# Nanobody mutations against a carboxymuconolactone decarboxylase-like domain-containing protein

Target sequence: MSNRIDYTKVSPDIYKAFGAVHASIHKSGLPKQLVDLVYLRVSQINGCAFCIDMHSRDLLNNGLAVDKLVLVPVWHDAGAVFSARERSALAWAEVVTRVADTGVPDTAYDAVATEFSDKEVADLTYAIGLMNAFNRLGVSFRVPPAAAAAAHA

Starting nanobody, numbered sequentially along the chain: QVKLEESGGGSVQTGGSLRLTCAASGRTLILLRMGWFRQAPGKEREFVSGINSFIDVTGYADSVKGRFTISRDNAKNTVDLQMNSLKPEDTAIYYCAARASWSTNTRAGVFLYWGQGTQVTVSS

The predicted pose of the binder on its target:
């Protein structure tokens, strides 16, 4: 249930280092909404309830329409709801997240390289890696979503 | 569950100081940003100051910069607001608030967890 350790108190130095990587990605120049869409999709694939809740709220709070938000898991069939750059980043996020199954083939690399510069591809891939790491922490230690906390009256 | 409890409010003369403390309890690892809002009679709740867990990121409303200092103790799950050089305009109910994101958005509507508030009164 929720009896697993609080890794942020037990091992705070490593968690702080992950926070610094997050801050660096935030300053990389990638559009914030694009990164949050990628974070959400990675989190959906890995089943991290805390991360799904957080990224969905951040997207909504920064103006993403709920109609678009609910289509993120099925972006492939959502047509022009997602821009070419968004579709490319989401496809990259999926293939890299599932790296053990996909091997990240040349066709996937060529597709992302069409829409993004070398630096942007590197930064996106760091972001995907970081969110995979946070998802593993959240699932492994059973971190509940913010929505599960009691609301004050 | 998450609970936020404020303390340290009270009355002080202009130029005085107060220190507010917000103590968080329950599932506190999700409280990635905490801060303070205030609400004067007849006015909307406004952002005062915020601080992230583990990442050294703080923010202040322009009206309090240089006079107020926010600090956070992750081990104790507390956030303090040191308020110096207080003015009658600082009179308000001060609320501790928290959210499950390191985002620095200052809108009250993005904060999910709220304390009950503590009164600060600054007399002339």
């Amino acid at each position: 249930m929720s009896n697993r350790i609080d890794y942020t108190k037990v091992s705070p130095d490593i968690y702080k280092a992950f926070g610094a990587v997050h801050a660096s990605i935030h300053k990389s120049g990638l559009p914030k909404q694009l990164v949050d869409l990628v974070y959400l999709r990675v989190s959906q694939i890995n089943g991290c309830a805390f991360c799904i809740d957080m990224h969905s709220r951040d997207l909504l709070n920064n103006g993403l329409a709920v109609d678009k938000l609910v289509l993120v898991p099925v972006w492939h069939d959502a047509g022009a709801v997602f821009s070419a750059r968004e579709r490319s980043a989401l496809a990259w996020a999926e293939v890299v997240t599932r790296v053990a199954d996909t091997g990240v083939p040349d066709t996937a690399y060529d597709a992302v390289a069409t829409e993004f510069s070398d630096k942007e591809v590197a930064d996106l891939t760091y972001a995907i890696g970081l969110m995979n790491a946070f998802n593993r922490l959240g699932v492994s230690f059973r971190v509940p979503p913010a929505a599960a906390a009691a609301a004050h009256a | 569950q998450v609970k936020l409890e404020e303390s340290g409010g009270g009355s002080v003369q202009t130029g005085g100081s107060l220190r507010l403390t917000c103590a968080a309890s329950g599932r506190t690892l999700i409280l990635l940003r905490m801060g303070w809002f205030r609400q004067a009679p007849g006015k909307e709740r406004e952002f005062v100051s915020g601080i992230n867990s583990f990442i050294d990121v703080t923010g202040y409303a322009d009206s309090v910069k240089g006079r107020f200092t926010i600090s956070r103790d992750n081990a104790k799950n507390t956030v303090d607001l040191q308020m110096n050089s207080l003015k009658p305009e600082d009179t308000a109910i001060y609320y501790c608030a928290a959210r499950a994101s390191w985002s620095t958005n200052t809108r009250a509507g993005v904060f999910l967890y709220w304390g009950q508030g503590t009164q600060v009164t600054v007399s002339s």

Every structure and binding outcome here is computed, not measured.

## R27W/L32F

How does R27W/L32F affect binding relative to the reference, the best design so far and initially the starting nanobody?

Unfavourably: predicted binding suffers. In the binder's CDR1, Trp27 lies against target Pro144 as arginine did. Phe32 loses leucine's faint contact with target Tyr15, Phe50 and Met54. Elsewhere, binder Leu29 leaves target Tyr7 and binder Phe54 gains target Phe18, suggesting that the larger rings shift the fit.

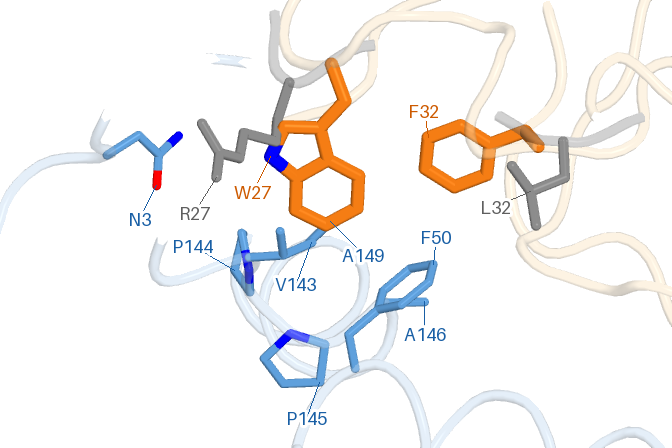
R27W/L32F near target Phe50, Val143 and Pro144, with old side chains gray, new ones orange and target residues blue. The close-ups each come from a single predicted structure, whose polar contacts are dashed; a bond that most other predictions lack is treated as absent in the text.

## W102Q/R107S

Is W102Q/R107S a good idea or a bad one?

A bad one: predicted binding drops sharply, leaving no reliable pose. In the reference, CDR3's Trp102 rests against target Tyr15, Gly19, His22 and Phe134, while Arg107 only grazes target Asn61. Glutamine probably cannot replace a broad ring on this aromatic surface, though the two mutations are not separated.

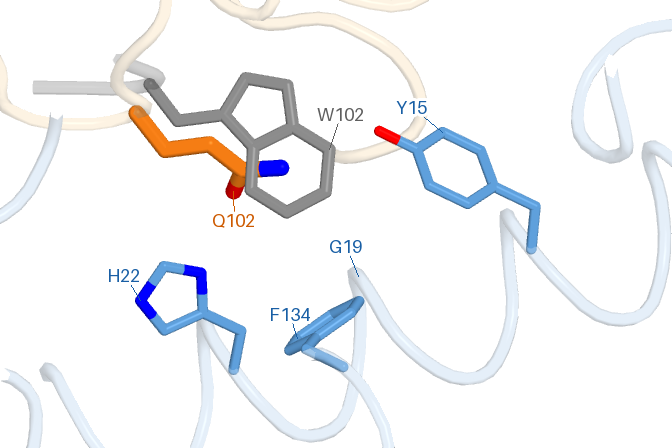
W102Q with target Tyr15, Gly19, His22 and Phe134.

## W102S/L112Q

Should W102S/L112Q be avoided?

Yes, predicted binding falls steeply, and the model cannot place the binder with confidence. Serine removes the Trp102 ring, and glutamine puts a polar group where CDR3's Leu112 lay along target Arg57. Either loss of nonpolar surface could contribute.

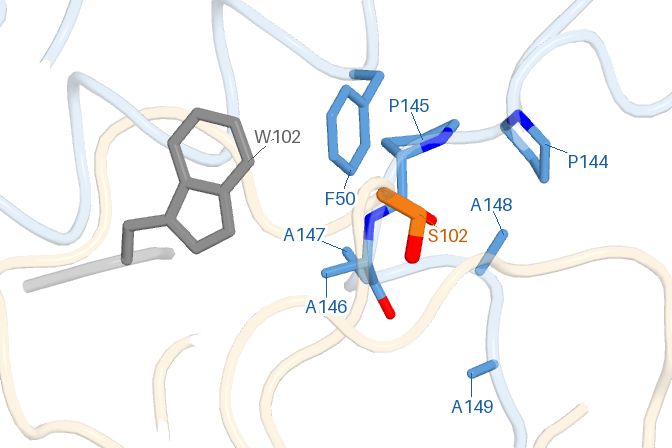
W102S laid onto the reference pose, with target Phe50 and Pro144 through Ala149.

## L32V/W102H

Assume L32V/W102H is introduced. Is binding predicted to drop?

Yes, greatly, and no dependable pose emerges. Valine shortens a binder side chain that only brushed the target. Histidine keeps an aromatic ring at 102, but a smaller, more polar one that may cover tryptophan's site poorly.

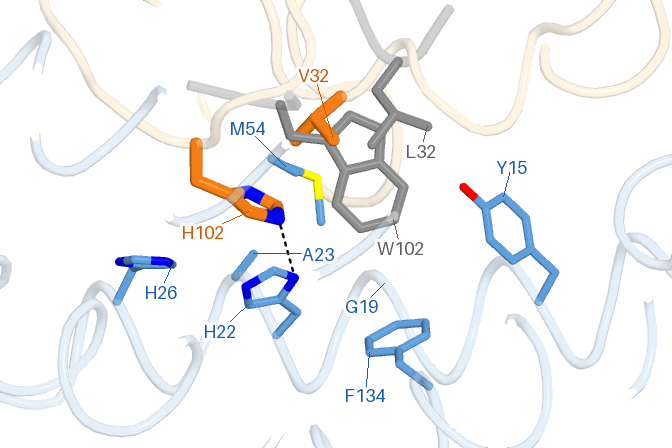
L32V/W102H with target Tyr15, Gly19, His22, Met54 and Phe134.

## R99A/W102F

Which way does binding move with R99A/W102F?

Downward, in the prediction. Alanine removes the salt bridge from CDR3's Arg99 to target Asp58. Binder Phe102 keeps target His22 but trades Tyr15, Gly19 and Phe134 for Met54 and His55. The smaller ring seems to settle differently, and its cost cannot be separated from that of the lost charge.

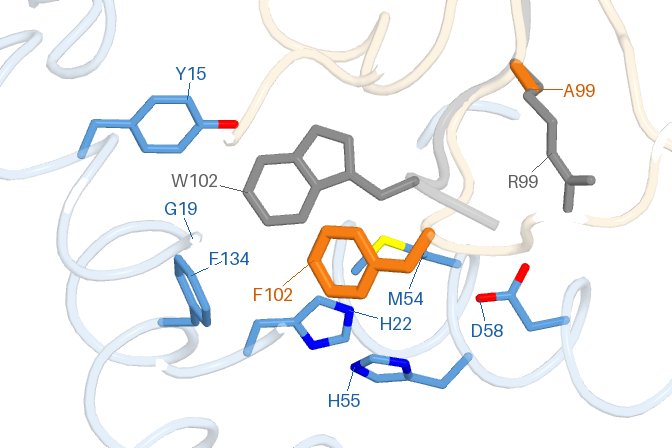
R99A/W102F with target His22, Met54, His55 and Asp58.

## I55L/N105L/Y113L

What effect does I55L/N105L/Y113L have?

A strongly unfavourable one: predicted binding suffers and the pose becomes uncertain. In the reference, CDR2's Ile55 sits against target Gly19, and CDR3's Asn105 skims target Asn61 and Asn62. Binder Tyr113 touches target Ala149 and hydrogen-bonds to the Ala146 backbone. Leucine changes the branching, polarity and ring surface at these sites respectively, and any of these may matter.

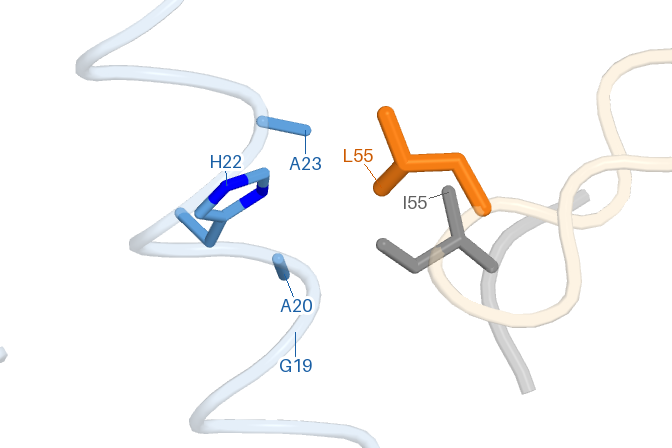
I55L laid onto the reference pose, with target Gly19, Ala20, His22 and Ala23.

## F54M/W102I

Good idea or bad idea: F54M/W102I?

Bad idea; predicted affinity plunges, with no trustworthy pose. CDR2's Phe54 ordinarily covers target Thr8, Pro12 and Tyr15, the last shared with binder Trp102. Both replacements are hydrophobic, which suggests that this surface also needs the shape of a ring.

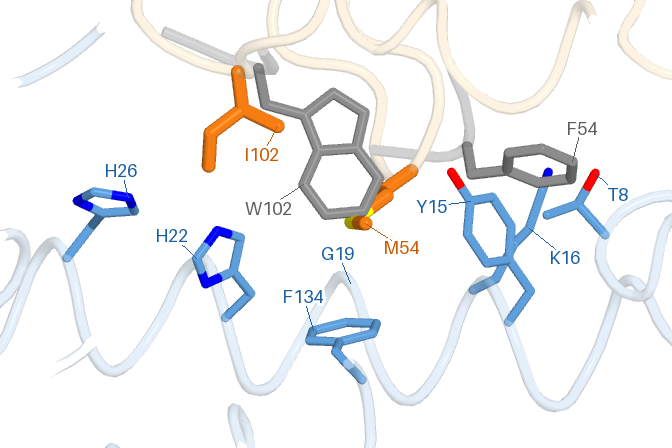
F54M/W102I with target Thr8, Tyr15, Gly19, His22 and Phe134.

## L29N/S103H

Is L29N/S103H one to avoid?

Yes, predicted binding drops. CDR1's Leu29 touches target Asp6, Tyr7, Thr8 and Val143, whereas asparagine keeps only Asp6. In CDR3, His103 meets target Asp58 more fully than serine did and hydrogen-bonds to Asp36, while binder Ile55 gains target Ala23. These gains evidently fall short, perhaps because an amide suits the partly nonpolar patch by Leu29 poorly.

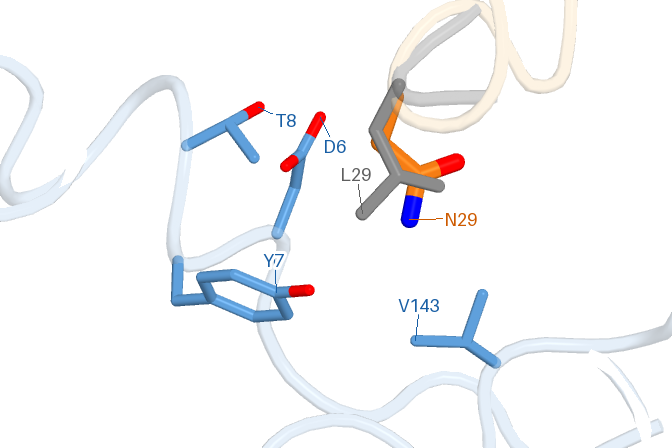
L29N with target Asp6, Tyr7, Thr8 and Val143.

## L32R/V110M

Suppose L32R/V110M is made. Is binding expected to fall?

Yes, steeply, and the binder's placement becomes unreliable. Arginine brings a charge near target Tyr15, Phe50 and Met54, where burying it would probably be costly. Methionine also lengthens CDR3's Val110, which rested on target Asn61, so the cause remains open.

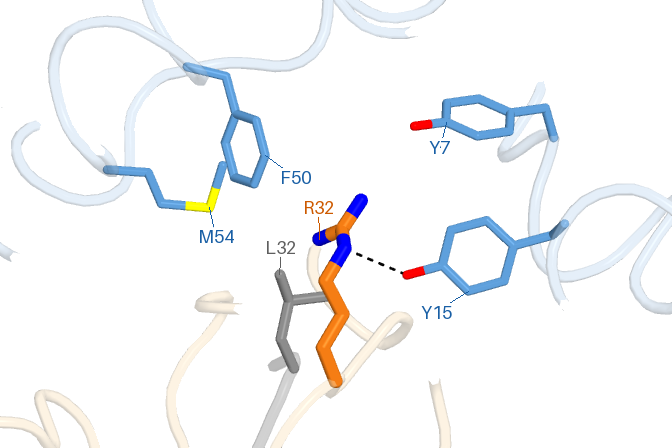
L32R with target Tyr7, Tyr15, Phe50 and Met54.

## L29R/L32I/F54Y

In which direction does L29R/L32I/F54Y move binding?

Far downward in the model, which finds no convincing pose. Arg29 puts a long, charged side chain where leucine met target Tyr7 and Val143, a plausible mismatch. Ile32 changes branching near target Phe50, and Tyr54 adds a hydroxyl near target Thr8. Their individual effects cannot be read from this mutant.

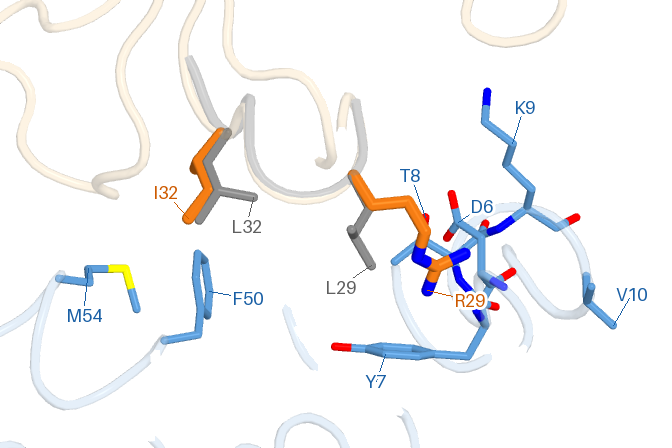
L29R/L32I laid onto the reference pose, with target Asp6, Tyr7, Thr8, Phe50 and Met54.

## F54Y/A100W/V110Y

How would you characterise the effect of F54Y/A100W/V110Y?

Very unfavourable: predicted binding suffers, and no pose is well supported. Beyond the hydroxyl at 54, large rings replace the binder's Ala100, against target Phe50, and Val110, against target Asn61. Crowding at these CDR3 sites is a plausible explanation.

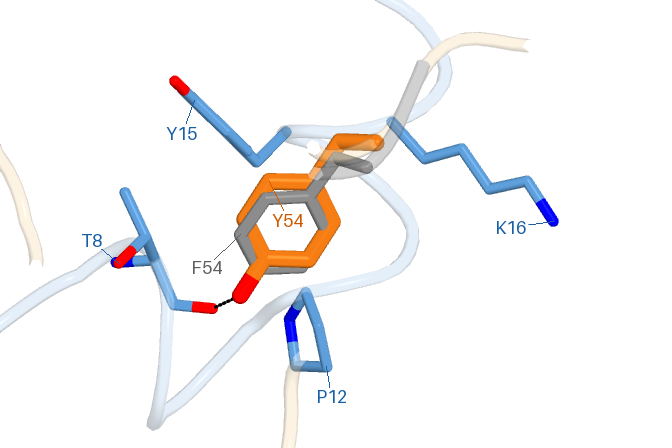
F54Y with target Thr8, Pro12, Tyr15 and Lys16.

## I30R/S103Q

Would I30R/S103Q be a good idea or a bad one?

Bad; predicted affinity falls a long way, without a credible pose. CDR1's Ile30 makes a hydrophobic contact with target Phe50 that arginine may struggle to replace. Glutamine also enlarges binder Ser103, which only brushed target Asp58.

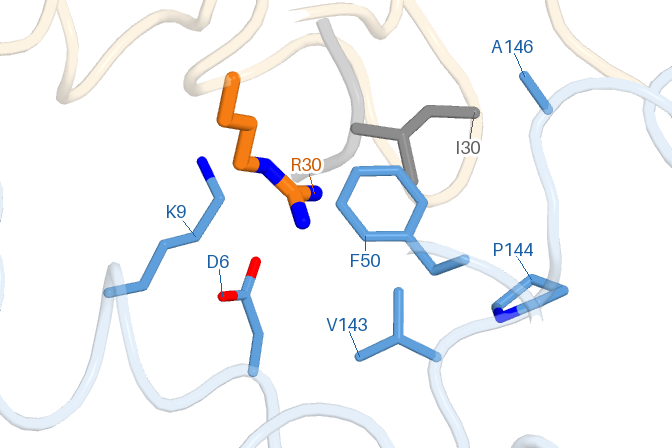
I30R laid onto the reference pose, with target Phe50, Val143, Pro144 and Ala146.

## F54L/R99T/W102L

Should a designer avoid F54L/R99T/W102L?

Yes, modelled binding drops. Binder Leu54 moves from target Thr8 and Pro12 toward Gly19 and His22, keeping Tyr15. Leu102 retains only target His22 and adds a backbone hydrogen bond to Asp58, while Thr99 loses the salt bridge. Binder Leu32 gains target Met54, but Ala100 leaves target Phe50. The rearranged contacts apparently cannot replace the rings and charge together.

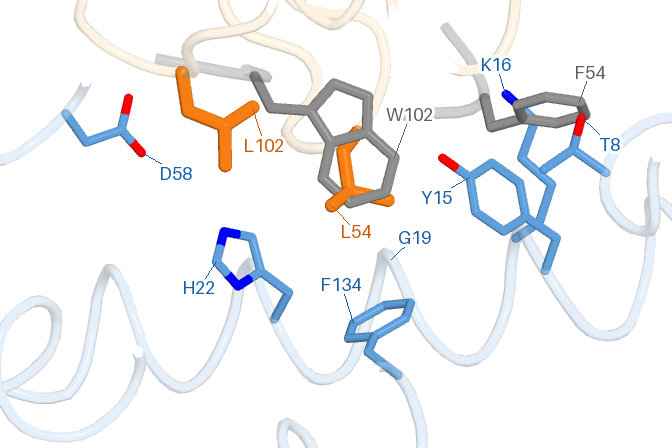
F54L/W102L with target Tyr15, Gly19, His22 and Asp58.

## L29V/F54Y/Y113F

Assume L29V/F54Y/Y113F is introduced. Is binding predicted to drop?

No, it is predicted to rise, and this mutant replaces the starting design as the reference. Binder Tyr54 keeps phenylalanine's contacts, adds target Lys16 and hydrogen-bonds to the Thr8 backbone. Phe113 gives up the bond to target Ala146 but covers Ala150 as well as Ala149. Val29 keeps only target Asp6, and binder Leu32 now rests on target Phe50.

The new hydrogen bond may help, but no mutation is isolated, and F54Y also appeared in mutants that fared much worse.

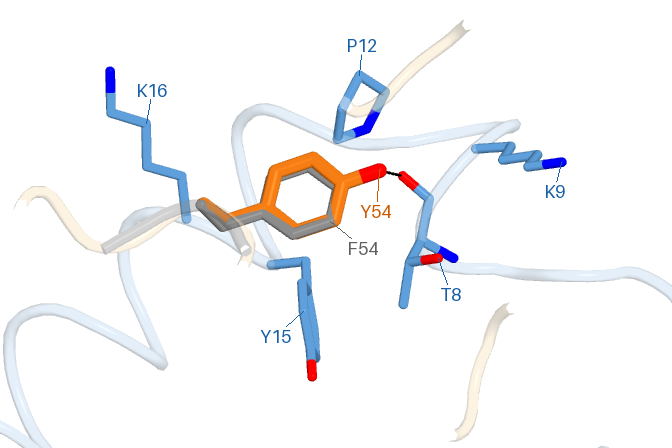
F54Y with target Thr8, Pro12, Tyr15 and Lys16.

## A100L/W102M/N105Y

Which way does A100L/W102M/N105Y take binding?

Sharply downward, by prediction. Binder Leu100 adds target Met54 and Ala146 to Phe50, Tyr105 hydrogen-bonds to target Asn62, and Arg27 gains contact with target Ile5, Phe141 and Val143. However, Met102 touches only target His22 and Met54, binder Tyr54 loses target Thr8, and Leu32 leaves target Phe50. The additions seem unable to offset the lost aromatic packing and hydrogen bond.

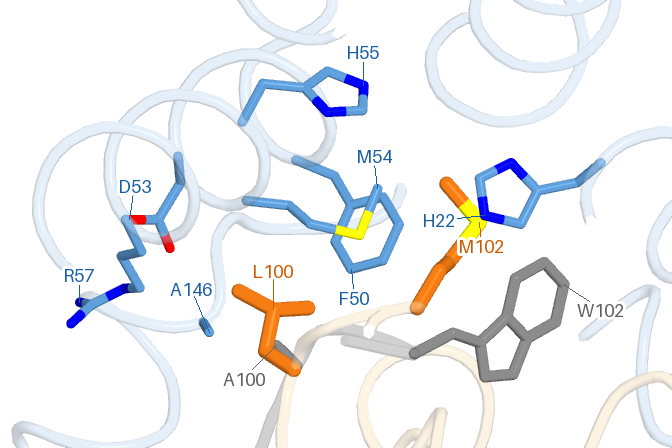
A100L/W102M with target His22, Phe50, Met54 and Ala146.

## R27Q/V29M

What is the effect of R27Q/V29M?

Favourable: predicted binding improves, and this mutant becomes the reference. Binder Gln27 loses arginine's hydrogen bond to the target Arg142 backbone, but keeps Pro144 and adds Met1. Met29 reaches beyond target Asp6 to Tyr7 and Val143. Its longer, flexible side chain plausibly fills this patch better than valine, though Gln27 may share the credit.

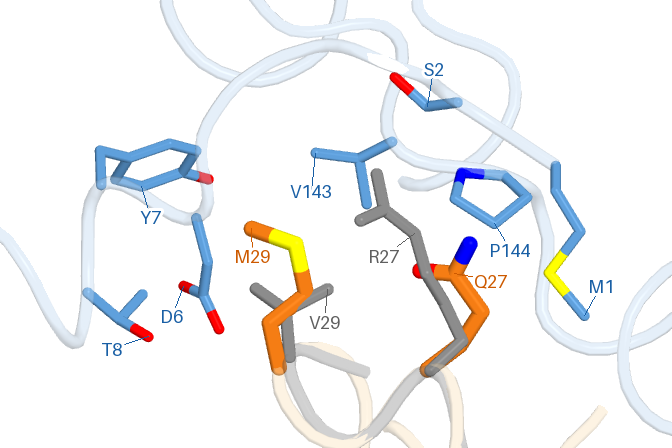
R27Q/V29M with target Met1, Asp6, Tyr7, Val143 and Pro144.

## What the target wants from a binder

The best design carries R27Q/L29M/F54Y/Y113F. It has a confidently modelled interface and is predicted to bind far better than the starting nanobody.

Final sequence: QVKLEESGGGSVQTGGSLRLTCAASGQTMILLRMGWFRQAPGKEREFVSGINSYIDVTGYADSVKGRFTISRDNAKNTVDLQMNSLKPEDTAIYYCAARASWSTNTRAGVFLFWGQGTQVTVSS

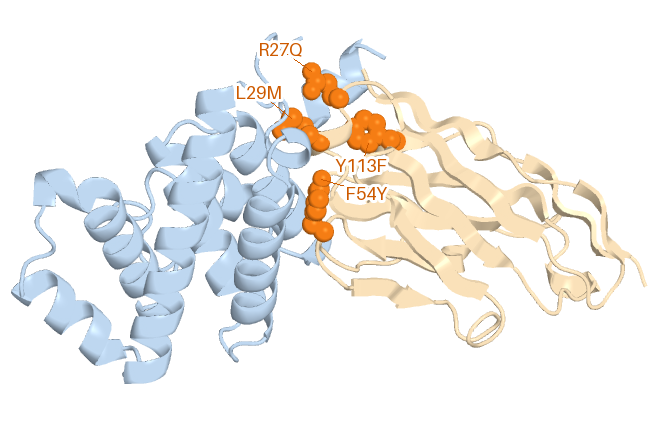
The final complex, with the target pale blue, the binder pale orange and side chains changed from the start as orange spheres.

The predictions favor tryptophan at binder position 102, against target Tyr15, Gly19, His22 and Phe134. Every mutant replacing it fares worse, although each carries other mutations. They also favor an aromatic ring at 54, with tyrosine able to bond to the target's Thr8 backbone, and keeping Arg99 and Ser101 paired with target Asp58.

Around this core, the favored binder has nonpolar side chains: Met29 by target Tyr7 and Val143, Ile30 on Phe50, Ile55 on Gly19, and Phe113 on Ala149 and Ala150. Position 27 accepts glutamine beside target Pro144.

With the caution that mutations were only tested in combination, the predictions argue against polar or charged residues at binder positions 29 and 30, replacing Leu32, enlarging Ala100 or Val110, and giving up the rings at 54 and 102.